The target is a nucleotide modification associated domain-containing protein from a prokaryotic dsDNA virus. The binder, a 121-residue nanobody, sits on a mostly helical site that combines hydrophobic and charged side chains. All structures and binding effects described here are computed, not measured.

Target: MTDQTFHTALKEMAELHDKKNLDYGTDEDPFANVRASEEFGIPAWLGAIVRANDKMSRLKTFAKKRQLANESVEDSLLDLANYAVIALVLYRQAEAIHGREAPEVNG

Starting nanobody: QVQLVESGGGLVQPGGSLRLSCAASGISVRNSLAGWYRQAPGKQRELVARSLPGLFDVYADSVKGRFTISRDNDKSTVYLQMNSLKPEDTAVYYCNILDLNPPGGGAVNSWGQGTQVTVSS

Numbering is sequential along each chain, not by an antibody scheme. Each change is made to the best design so far.

## Round 1: positions 50 and 98

The changes are R to F at position 50 (CDR2) and L to F at position 98 (CDR3). Both original residues lie against target F40, and R50 also hydrogen-bonds to its backbone and touches target I42. Together, the changes lower predicted affinity and are dropped. No reliable pose emerges; the missing hydrogen bond donor or crowding by two rings could be responsible.

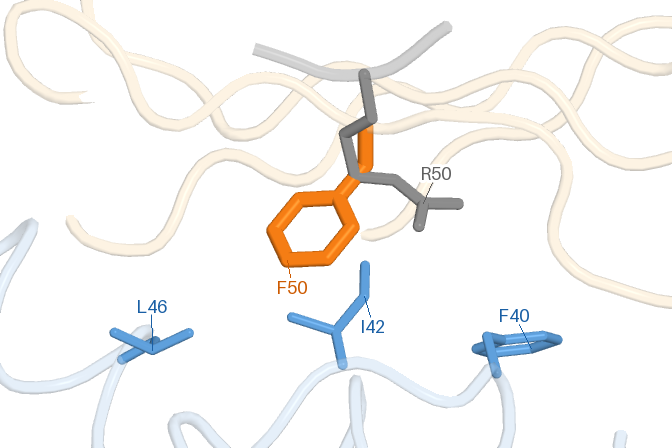
R to F at position 50 near target F40, I42 and L46, with the old side chain gray, the new one orange and target residues blue. Only one of the repeated predictions is pictured each time, with dashes for its possible hydrogen bonds; a bond that most other predictions lack is treated as absent in the text.

## Round 2: position 96

N becomes W at position 96 (CDR3), which rests on target F40. There is reason to expect stronger binding, and the change is kept. W96 also contacts F40, and its broad ring probably covers that hydrophobic side chain better than a small amide does. Binder R50 loses its packing against F40, while binder L52 reaches target L46 and the backbone of binder A107 hydrogen-bonds to target N33.

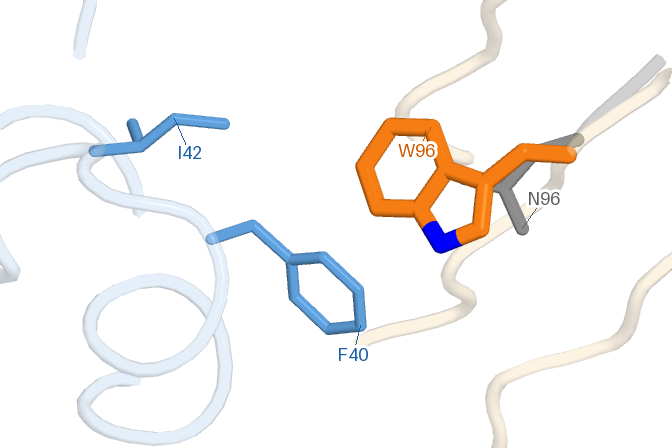
N to W at position 96, with target F40 and I42.

## Round 3: position 106

G becomes L at position 106 (CDR3), whose backbone hydrogen-bonds to target N33. With leucine in place, the target is predicted to be engaged about as well as before, and the change is not kept. L106 only grazes target T26 and N33, and the backbone of binder G105 takes over the hydrogen bond, which may explain the even result.

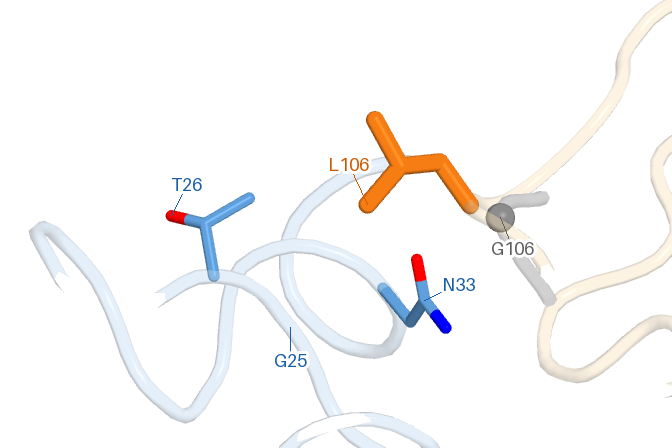
G to L at position 106, with target G25, T26 and N33.

## Round 4: positions 53 and 55

Two CDR2 residues change: P to R at position 53 and L to Y at position 55. P53 sits on target V50 and makes a backbone hydrogen bond to target N53; L55 touches target I49. The variant is expected to grip the target far more loosely and is discarded. It has no dependable pose. Larger, more polar side chains may fit this hydrophobic face poorly, though the round cannot separate their effects.

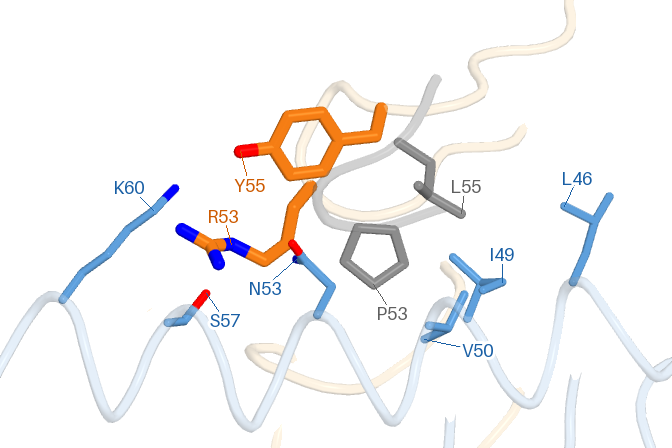
P to R at position 53 and L to Y at position 55, laid onto the earlier pose, with target L46, I49, V50, N53, S57 and K60.

## Round 5: position 105

G becomes Q at position 105 (CDR3), which only brushes target N33. The variant is predicted to be neither stronger nor weaker, so glycine stays. Q105 makes the same marginal contact, suggesting that this side chain has little to hold.

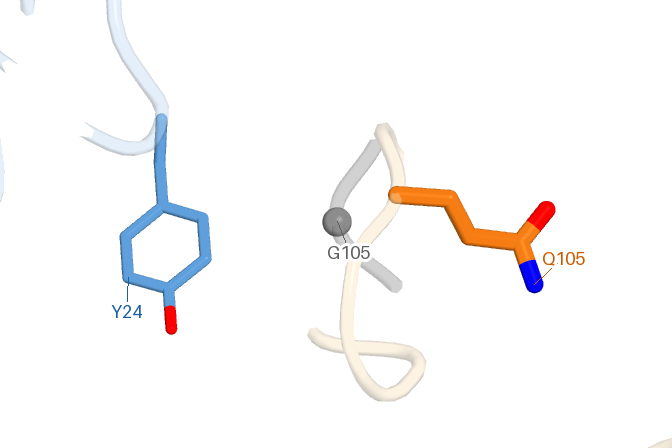
G to Q at position 105, with target Y24.

## Round 6: position 101

N becomes R at position 101 (CDR3), which lies against target R51. This leaves predicted affinity about the same and is not adopted. R101 gives up the R51 contact and forms a backbone hydrogen bond to target N33, so one interaction may offset the other.

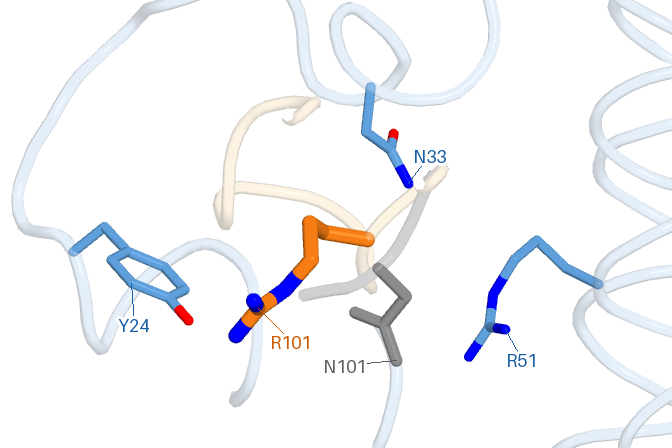
N to R at position 101, with target Y24, N33 and R51.

## Round 7: positions 56 and 100

The changes are F to G at position 56 (CDR2) and L to M at position 100 (CDR3). F56 skims target L46, while L100 packs against target G47 and R51. Binding is expected to be about as strong as before, and neither change is kept.

G56 has no stable contact. M100 retains both of leucine's partners, adds target V34 and makes a backbone hydrogen bond to R51. Elsewhere, a hydrogen bond to the target F40 backbone passes from binder R50 to binder Y37, W96 gains target I42, and L52 loses target L46. Gains and losses plausibly cancel.

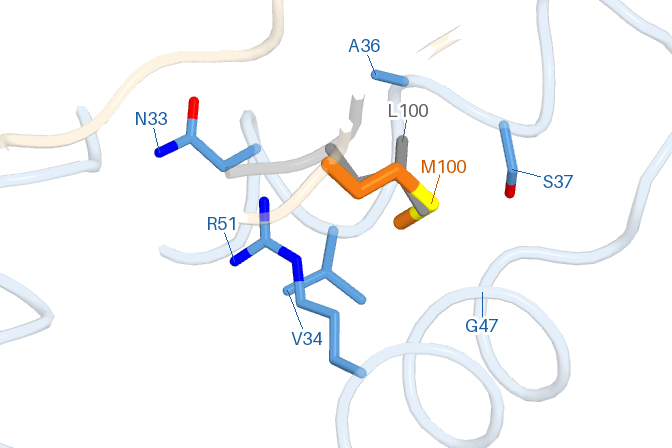
L to M at position 100, with target N33, V34, A36, S37, G47 and R51.

## Round 8: positions 31 and 100

N becomes D at position 31 (CDR1), and L becomes V at position 100. N31 touches and hydrogen-bonds to target D54; L100 contacts target G47 and R51. With both changes in place, the target is predicted to be engaged far worse, and the pair is dropped. No trustworthy pose is found. Aspartate could repel D54, and the shorter, branched valine may not reach leucine's partners; either or both could matter.

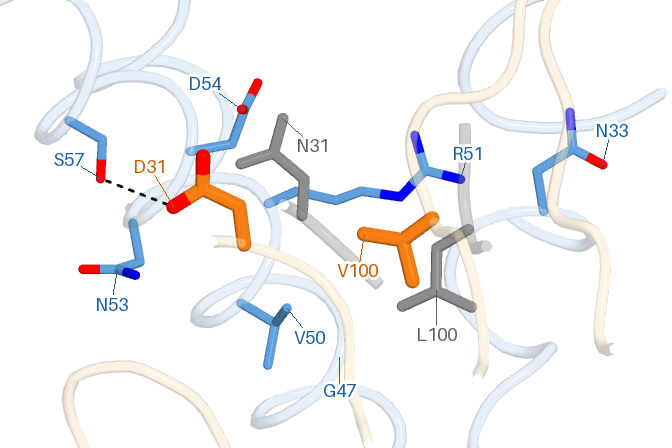
L to V at position 100 and N to D at position 31, with target N33, G47, V50, R51, N53, D54 and S57.

## Round 9: position 109

N becomes S at position 109 (CDR3), another neighbor of target F40. The modelled grip is about as tight as that of the best design so far, which stands. S109 still touches F40, so a small polar residue seems sufficient. Binder R50 gains packing and a hydrogen bond at target G41, without apparent benefit.

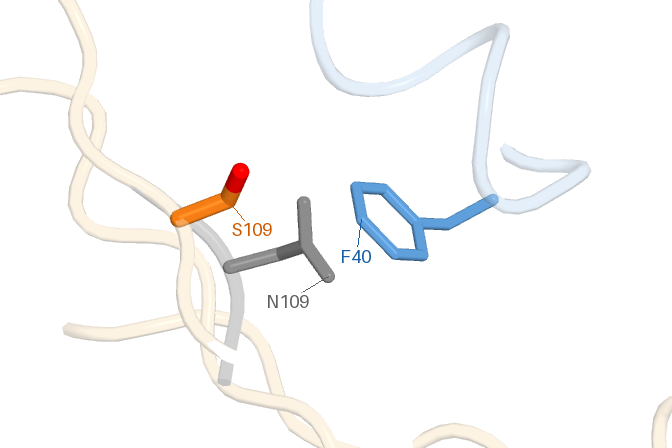
N to S at position 109, with target F40.

## Round 10: positions 58 and 96

The changes are V to Y at position 58 (CDR2) and W to F at position 96. V58 touches N106 in the target's tail, and W96 rests on target F40. This variant is the weaker predicted binder and is set aside. Y58 contacts target G107 instead, F96 stays on F40, and binder L52 loses target L46. The smaller ring at 96 may cover F40 less fully, but Y58 could also contribute.

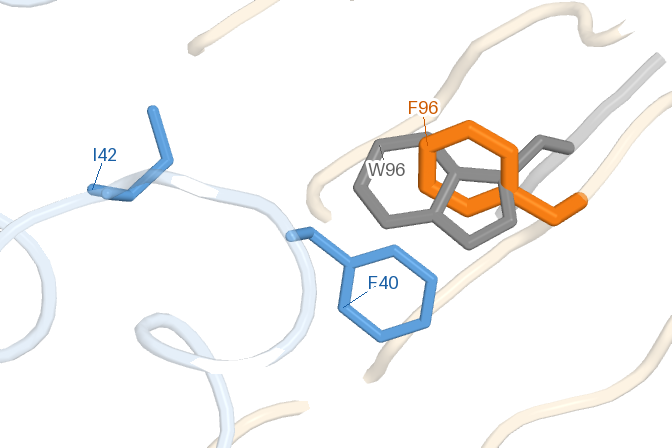
W to F at position 96, with target F40 and I42.

## Round 11: position 53

P becomes R at position 53, this time alone, at the contact with target V50 and N53. The change sharply lowers predicted affinity and is rejected. The pose is again unresolved, so this change could by itself account for round 4. Proline probably both shapes CDR2 and offers V50 a compact nonpolar surface, which a long, charged arginine would not.

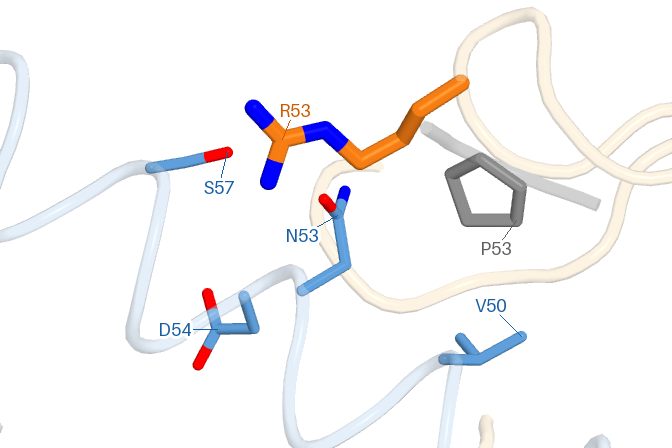
P to R at position 53, laid onto the earlier pose, with target V50, N53, D54 and S57.

## Round 12: position 55

L becomes P at position 55, which contacts target I49. There is reason to expect weaker binding, and leucine stays. Without a reliable pose the cause is uncertain, but proline has less reach, lacks a backbone NH and may distort the loop.

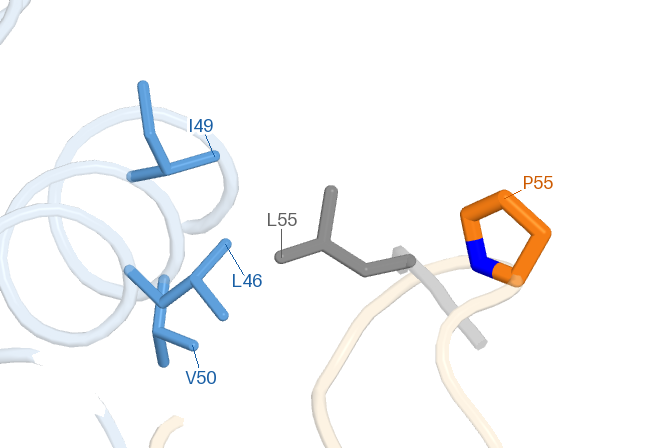
L to P at position 55, laid onto the earlier pose, with target L46, I49 and V50.

## Round 13: positions 52 and 105

L becomes Y at position 52 (CDR2), and G becomes Q at position 105. L52 packs against target I42, L46 and V50, whereas G105 hardly touches target N33. With this pair in place, the target is predicted to be engaged better, and both changes carry forward.

Y52 keeps I42 and L46, binder L55 shifts from target I49 to V50 and N53, and binder F56 settles onto L46. Q105 only skims target Y24 and N33. Because glutamine alone made no difference in round 5, the likelier cause is the ring at 52 reseating CDR2 on the hydrophobic patch, though it is not tested alone.

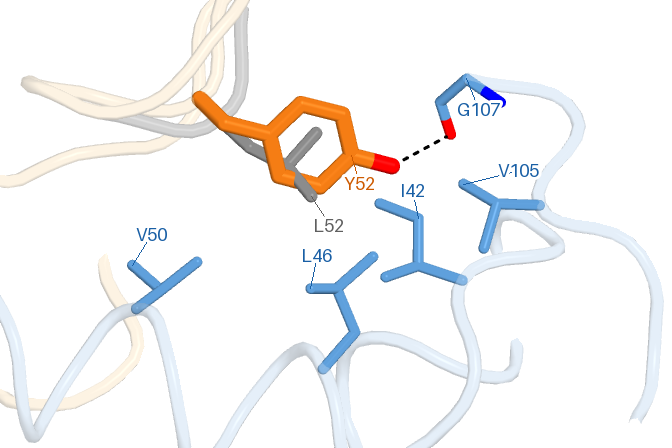
L to Y at position 52, with target I42, L46, V50, V105 and G107.

## Round 14: position 52

Y becomes F at position 52, removing the hydroxyl from the ring that contacts target I42 and L46. The binder is expected to hold the target about as tightly as before, and tyrosine is retained. F52 has the same partners, which suggests that the ring matters more than the hydroxyl.

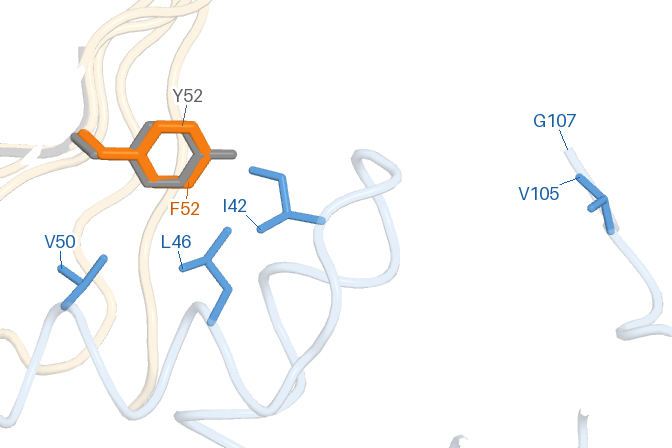
Y to F at position 52, with target I42, L46, V50, V105 and G107.

## Round 15: positions 31 and 101

The changes are N to K at position 31 and N to D at position 101. N31 touches and hydrogen-bonds to target D54, and N101 does the same with target R51. The variant is the stronger predicted binder and becomes the best design so far.

D101 forms a salt bridge with R51, and binder R30 gains one with D54. K31 still touches D54 but loses the hydrogen bond and lies near the like charge of R51. Better overall charge pairing is the likely explanation, although neither change can be credited separately.

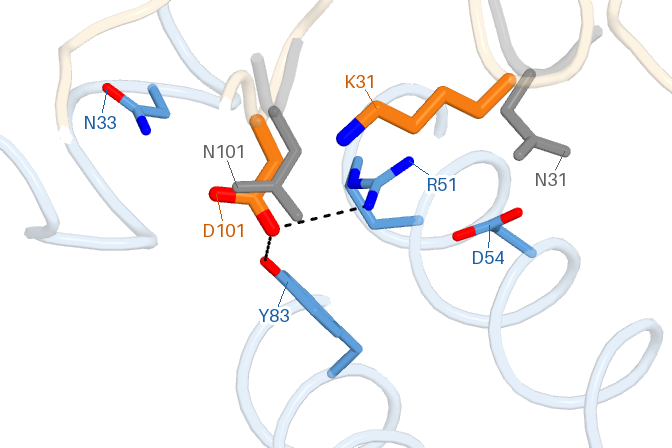
N to D at position 101 and N to K at position 31, with target N33, R51, D54 and Y83.

## Round 16: positions 96 and 100

W becomes Y at position 96, and L becomes K at position 100. W96 lies on target F40; L100 now packs against target S37, G47 and R51, with a backbone hydrogen bond to target N33. The pair greatly lowers predicted affinity and is discarded. No credible pose remains. Lysine would put a positive charge beside R51, and tyrosine may cover F40 less well, but their shares are unknown.

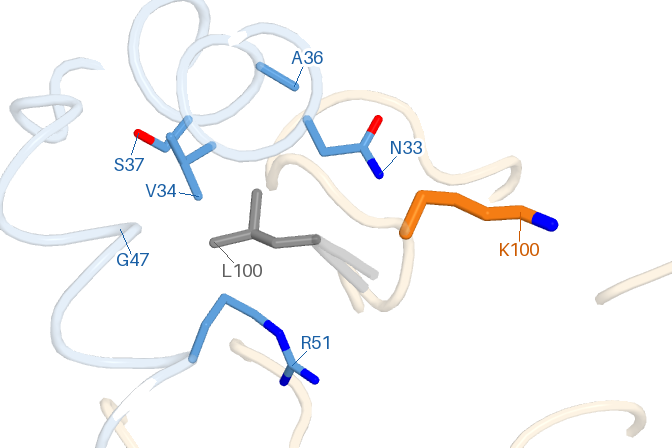
L to K at position 100, laid onto the earlier pose, with target N33, V34, A36, S37, G47 and R51.

## What the target wants

The best design overall comes from round 15 and differs from the start by K31, Y52, W96, D101 and Q105. It is predicted to bind far better than the start, with moderate confidence in the modelled interface.

Final nanobody: QVQLVESGGGLVQPGGSLRLSCAASGISVRKSLAGWYRQAPGKQRELVARSYPGLFDVYADSVKGRFTISRDNDKSTVYLQMNSLKPEDTAVYYCWILDLDPPGQGAVNSWGQGTQVTVSS

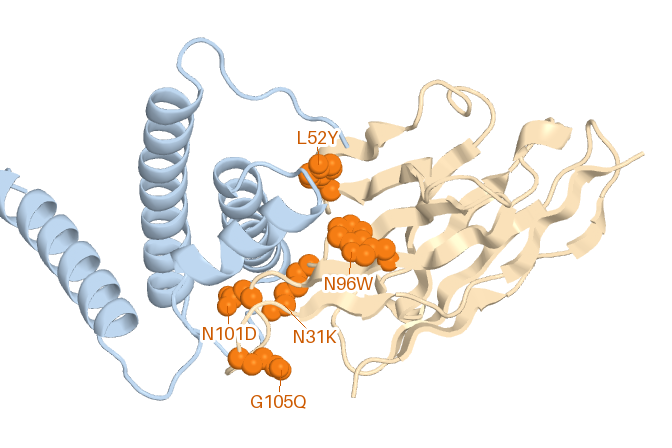
The final complex, with the target pale blue, the binder pale orange and side chains that differ from the start as orange spheres.

The predictions favor hydrophobic cover for the target's F40, I42, L46 and V50. On the binder, that means tryptophan at 96, the one gain traced to a single change, with L98 also on F40 and R50 hydrogen-bonding to its backbone. CDR2 does best with an aromatic ring at 52, proline at 53 and leucine at 55. Position 100 appears to suit leucine or methionine against target G47 and R51.

At the charged part of the site, the predictions favor binder D101 opposite target R51, together with binder R30 and K31 near target D54. The side chains tried at binder positions 105, 106 and 109 make little difference alone.

The clearest changes to avoid are arginine at 53 and proline at 55. Phenylalanine at 50 or 98, aspartate at 31, tyrosine at 55 or 58, smaller rings at 96, and valine or lysine at 100 also occur in weaker predicted binders, but only in pairs, so each is suspect rather than individually established as harmful.